Client: The target is the Brevundimonas chemotaxis protein CheE: MTTGSDKARLFKVRPAIADQIRLPGGKKVGEAVAAADAALDDQRASAVEGLVQGVERLEALCRERSDEDFASIYPIAAHLAGTAGFFETGPFYRAVYSLCELTEKLGGAGRRDWSSVDVHVRSLRLILTTGFEDGPEAKAVLDGLSSLVRRVEAAP

The starting minibinder is: MREKFEKFNKDSRKAVKIFLQDGKGEITIEDLEKELNKLLDELMEDIQEEIREKGDEITDPRKENLQLIFNGARDFIKKMLEFSRRMAQ

Here is the predicted structure of the unmutated complex.
Amino acid sequence: MTTGSDKARLFKVRPAIADQIRLPGGKKVGEAVAAADAALDDQRASAVEGLVQGVERLEALCRERSDEDFASIYPIAAHLAGTAGFFETGPFYRAVYSLCELTEKLGGAGRRDWSSVDVHVRSLRLILTTGFEDGPEAKAVLDGLSSLVRRVEAAP
Amino acid sequence: MREKFEKFNKDSRKAVKIFLQDGKGEITIEDLEKELNKLLDELMEDIQEEIREKGDEITDPRKENLQLIFNGARDFIKKMLEFSRRMAQ
């Protein structure tokens, strides 16, 4: 790490960024907010395209199920988790984080449970096709994934 | 641990949005970079502390997995800084 962290040094203060909204800004504060929102919406659309491509890669791995490729799942999922977490993708982020947890635990146990991975990847595809809606269908999917991970945690 | 990543993601989004909304240019890209790096350092410390509090050992494979996630977050921060720099021009 390049920055030594004294988290107590700065944990209560972020005045330059956090306090910007209370400054009575220039006459274009509303325009700056709209431009920032539009720019972030454009970046979000680009990020979603990357999520689609990542899910396609994971789906291909699940079709082939080559034991040599199992270790490739975690790096792909971790990259997707970073992207999905930043752009408020709701149930998608939670599902891909669950995939990261699953594959980490399977790797540590020397297990290659493709069926559990495939369930996660199918869940990611479903969430993509439903537009990241956080409703009863997404909740049921996430509950099922949570149950799978707990079973892996409990296995010797 | 997921909760700590969620906080990092939320705070990072807020920092970038505040930078982009700064029509007067009072917040520099270097200020944003420092804040994002601080948030990442705090995340790493919080996660390592949580692992120790659970009594788990940080094995070499677990360290590698955590590092992959942190590197992914760092690479994404670099991409967002590049994006923010372009939008500020």

How does it sit?

Consultant: The binder's first helix sets N9 against target F86, V16 and K17 against L40, I18 against Q20 and Q21 against V33, with K17 also salt-bridging target D37. Binder I27 and E35 meet target I17. On helix 3, F76 rests on target F86 and F87, and F83 on A39. All structures and outcomes here are computed, with no experimental measurement behind them.

Client: What does R13P+K38S+R62M do? None of these binder residues has a steady target contact.

Consultant: This candidate is a poorer predicted binder, and the model cannot place it reliably. Proline may disrupt helix 1, though its effect is not isolated. The start remains the parent sequence, on which further substitutions are made.

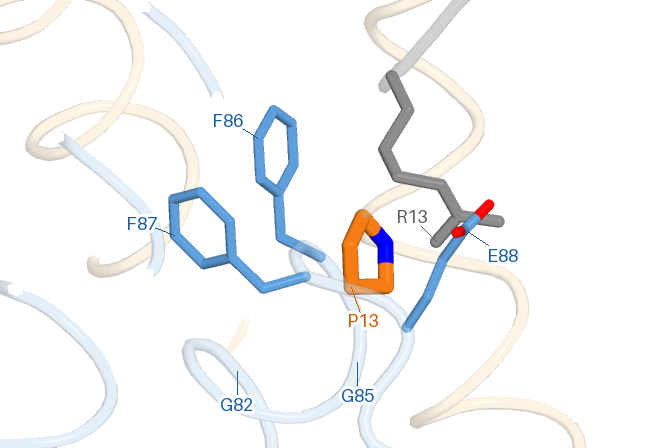
R13P overlaid on the parent's pose near target F86 and E88, with the old side chain gray, the new orange and target residues blue. In every panel, a dashed line is a polar contact in that particular model; a bond that most other predictions lack is treated as absent in the text.

Client: And G23L, at a loop glycine with no regular target partner?

Consultant: Predicted binding is essentially unchanged. The leucine reaches target A32 and the binder shifts, but the added packing apparently counts for little. Glycine stays.

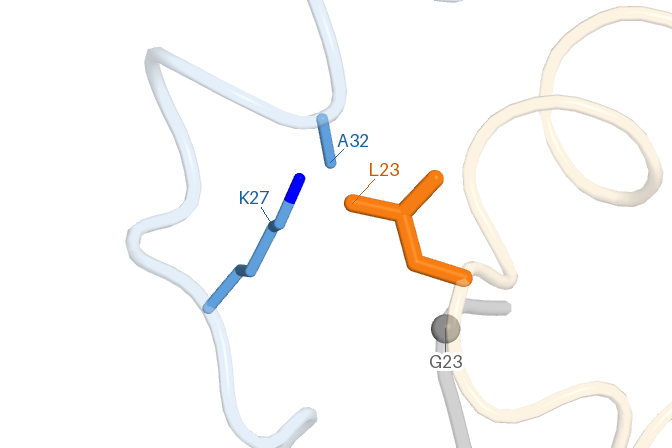
G23L beside target K27 and A32.

Client: What about N9S, where the asparagine lies against target F86?

Consultant: It is predicted to impair binding, and no dependable pose emerges. Serine may be too small to cover that aromatic ring.

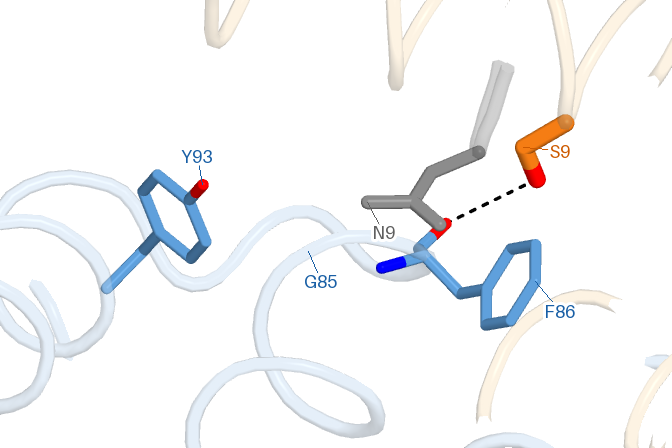
N9S with target G85, F86 and Y93.

Client: N9Y+P61L changes the same asparagine, plus a helix 3 proline lacking steady target contact. How does it fare?

Consultant: The pair is predicted to stabilize the complex, and both enter the parent sequence. In a shifted pose, Y9 spreads over target G82, G85, F86 and Y93, L61 meets target G107, and binder N65 hydrogen-bonds to target E104. The glycines plausibly leave room for a broad ring, while removing proline may help helix 3. Neither substitution can take sole credit.

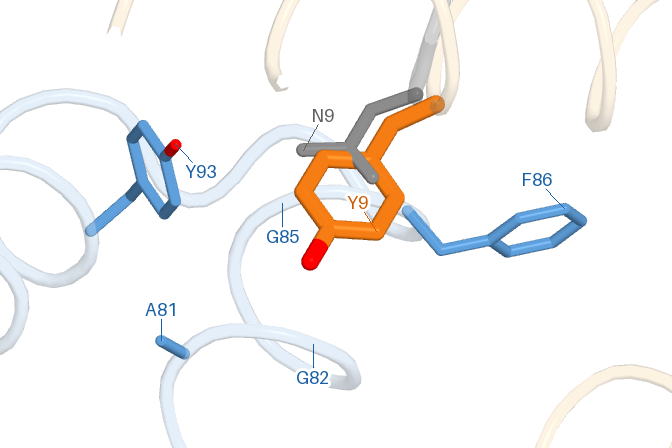
N9Y among target G82, G85, F86 and Y93.

Client: What of I18A+Q21A+R62E? Binder I18 now has no steady partner, Q21 touches target V33, and R62 salt-bridges target E104.

Consultant: By the model, it is about as likely to bind, so the parent sequence stands. The pose moves, A21 still touches V33, and E62 only grazes E104. That salt bridge seems dispensable.

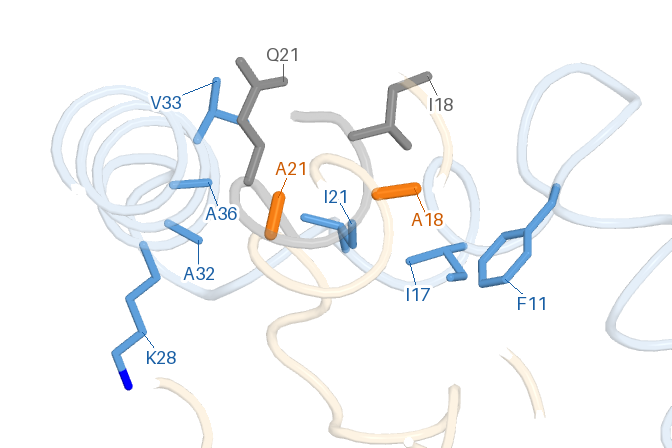
Q21A and I18A near target I17, I21 and V33.

Client: And Y9Q+S12L+M80N? All three original residues touch target F86, with Y9 also covering its neighbors.

Consultant: This candidate is far less likely to bind, by the model, and has no well-defined placement. Polar amides replacing tyrosine and methionine could weaken the packing around F86, and leucine might crowd it, but these effects cannot be separated.

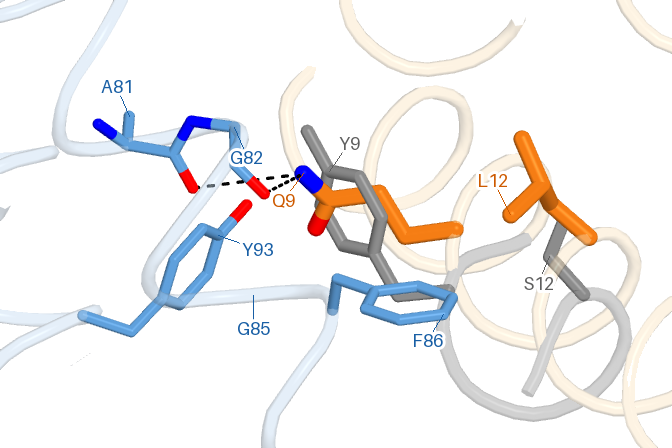
Y9Q and S12L near target G82, F86 and Y93.

Client: How about R13P+K14R? Binder R13 now lies against target F86 and E88, hydrogen-bonding to the former's backbone and salt-bridging the latter. K14 has no consistent contact.

Consultant: The prediction is a strongly destabilized complex, without a reliable pose. Since K14R is conservative, proline is the likelier cause: it removes arginine's interactions and lacks the backbone hydrogen-bond donor a helix needs.

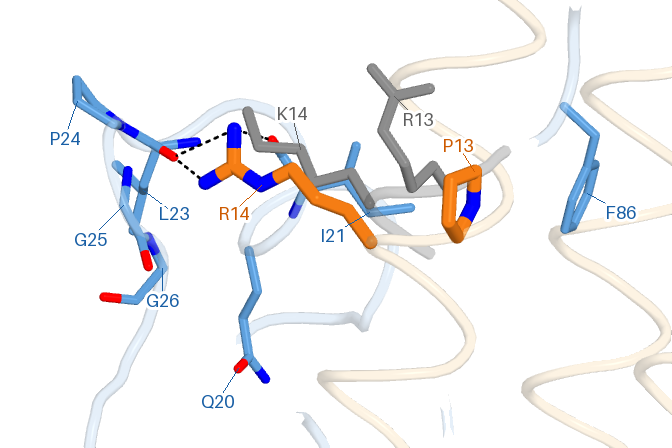
R13P and K14R with target I21, L23 and F86.

Client: In M1L+L61R, the binder's terminal methionine brushes target Y97 and its leucine rests on G107. What happens?

Consultant: Predicted binding holds level, and neither is kept. Both replacements retain those contacts, while binder N65 loses its hydrogen bond to target E104 and some packing appears elsewhere. Position 61 apparently does not require leucine.

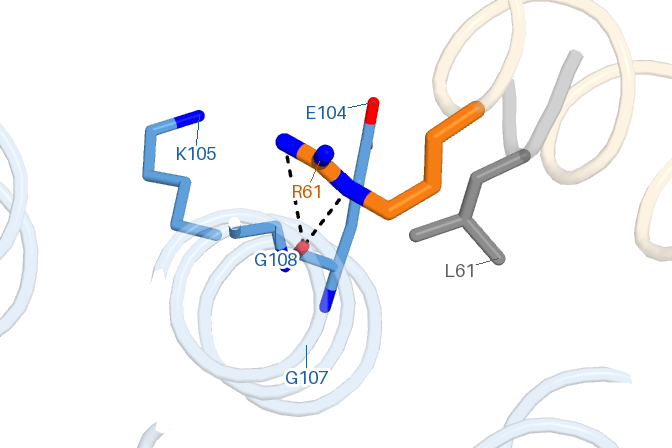
L61R beside target E104, G107 and G108.

Client: What about R13Y+R62M+N65H? Binder R13 engages target F86 and E88, R62 pairs with E104, and N65 touches Y74 and hydrogen-bonds to E104.

Consultant: It is a comparable predicted binder, leaving the parent sequence in place. The pose shifts, with Y13 against target L40, F86 and F87, H65 against E104, and M62 disengaged. Aromatic packing may offset the lost polar interactions.

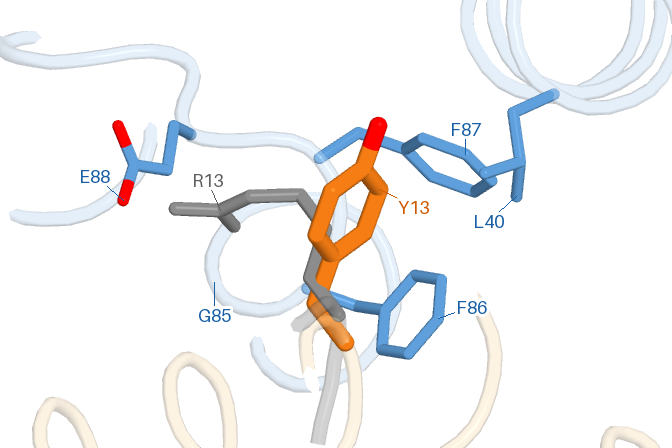
R13Y with target L40, F86, F87 and E88.

Client: And Y9Q+R62K, changing the tyrosine over target F86 and the arginine paired with target E104?

Consultant: Binding is predicted to be severely impaired, and the model finds no convincing arrangement. Lysine keeps the charge, and other candidates tolerate harsher changes at position 62, so losing the tyrosine ring is the probable cause.

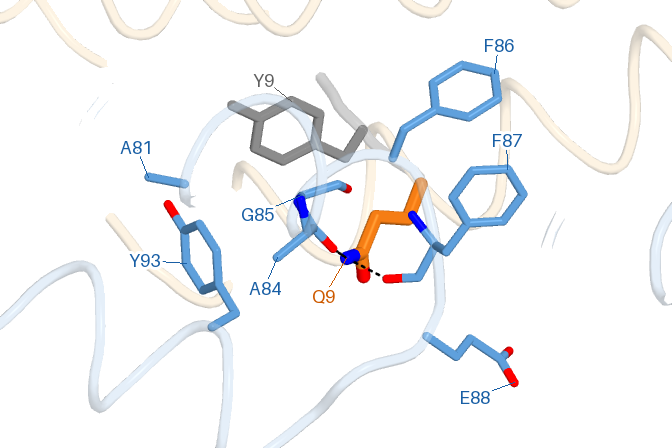
Y9Q near target G85, F86 and Y93.

Client: Y9E+D11P+R13V alters two binder residues on target F86, plus D11, which has no steady partner. What is the result?

Consultant: A much poorer predicted binder, whose position on the target is uncertain. A charge replacing the ring, a proline within helix 1 and valine's weak helix preference could each contribute.

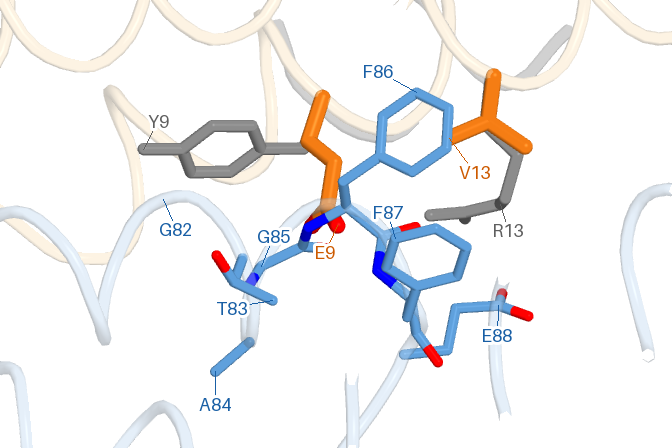
Y9E and R13V overlaid on the parent's pose near target G85, F86 and E88.

Client: What does I69L do? This helix 3 isoleucine touches target Y74.

Consultant: It is predicted to improve binding greatly, and joins the parent sequence. L69 sits against target A78, and binder R2 gains a backbone hydrogen bond to target Y93. Leucine is the same size but branches farther from the backbone, which may suit both the helix and the surface beside a small alanine. The contacts alone hardly explain so large a gain.

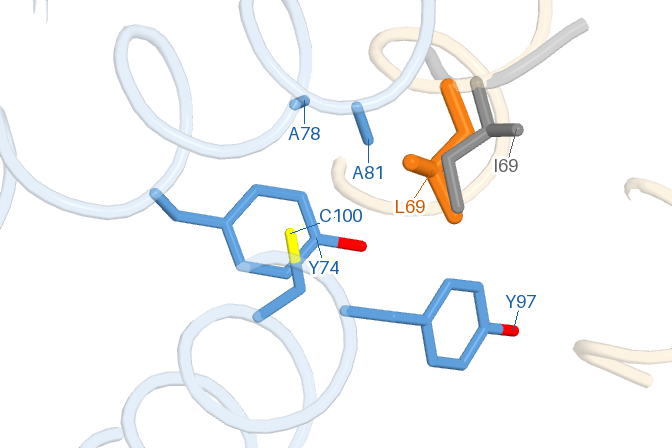
I69L among target Y74, A78 and Y97.

Client: And L20K+K79I? Binder L20 rests on target A36 and L40, while K79 skims target H79.

Consultant: Together they are predicted to destabilize the complex. K20 keeps L40 but loses A36, I79 finds no steady partner, and binder K38 comes close to the similarly charged target R22. That repulsion, or placing lysine on a nonpolar patch, may be responsible.

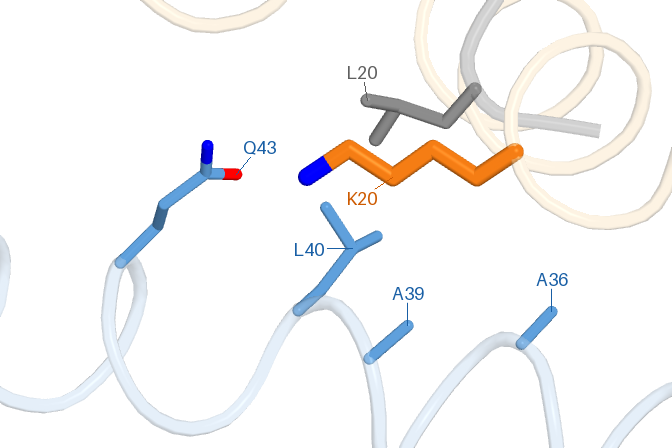
L20K beside target A36 and L40.

Client: How does R13H+F76I+K79E compare? Binder R13 contacts target F86 and E88, F76 now lies on T83 and F87, and K79 just reaches H79.

Consultant: By the model, it is far more likely to bind, and all three carry forward. H13 stays against F86 and E88 without arginine's polar bonds, I76 fits against target G82, T83 and F86, and E79 hydrogen-bonds to target Q43, which binder M80 now also touches. A smaller hydrophobic residue beside a new hydrogen bond may seat helix 3 better, though individual contributions are unresolved.

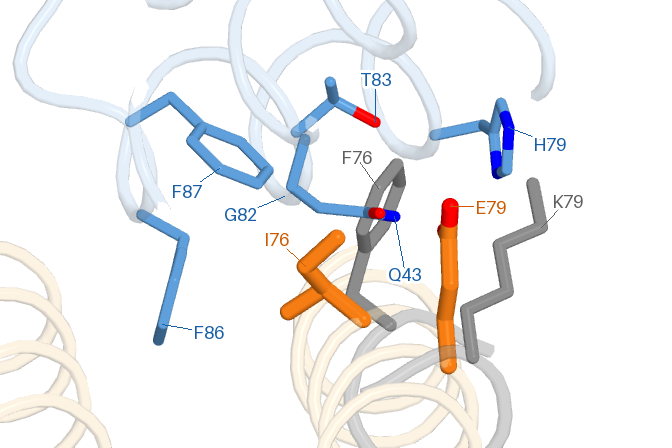
F76I and K79E with target Q43, G82, T83 and F86.

Client: What about F83W, where the binder's phenylalanine meets target A39 and Q43?

Consultant: Predicted binding scarcely changes, so phenylalanine stays. Tryptophan keeps both contacts, reaches target L40 and hydrogen-bonds to Q43. Why these additions bring no benefit is unclear.

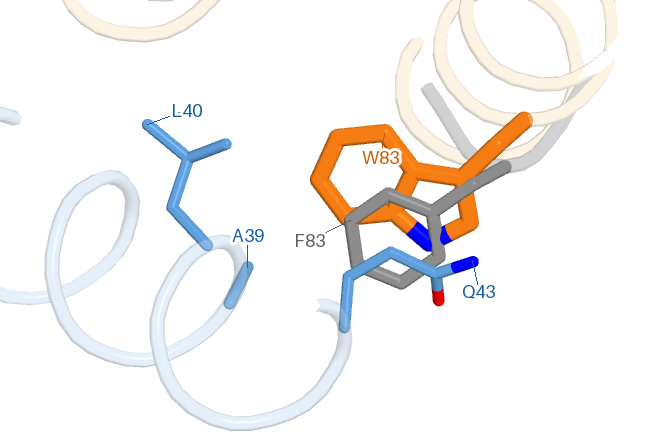
F83W beside target A39, L40 and Q43.

Client: Which design comes out best overall?

Consultant: The one carrying N9Y+R13H+P61L+I69L+F76I+K79E, a far better predicted binder than the start, with a confidently modelled interface: MREKFEKFYKDSHKAVKIFLQDGKGEITIEDLEKELNKLLDELMEDIQEEIREKGDEITDLRKENLQLLFNGARDIIKEMLEFSRRMAQ

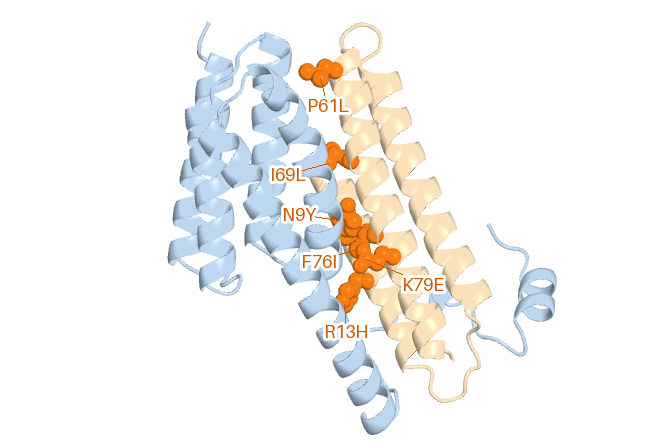
The final complex, with the target pale blue, the binder pale orange and side chains differing from the start as orange spheres.

Client: So what does this target want from a binder?

Consultant: The predictions favor surrounding target F86 with binder Y9, S12, H13, V16, I76 and M80. The best-supported choices are tyrosine at binder position 9, over target G82 and G85, and leucine at 69, against target Y74, A78 and Y97. Histidine at 13, a compact hydrophobic residue at 76 and a hydrogen-bond acceptor at 79 for target Q43 are favored as a set. Binder L20 probably should stay nonpolar against target A36 and L40. The salt bridge from binder K17 to target D37 is present but untested, while the one from binder R62 appears optional.

The predictions argue against small, polar or charged replacements for Y9 and against proline within helix 1. Extra bulk at binder positions 23 or 83 adds contacts without improving predicted binding.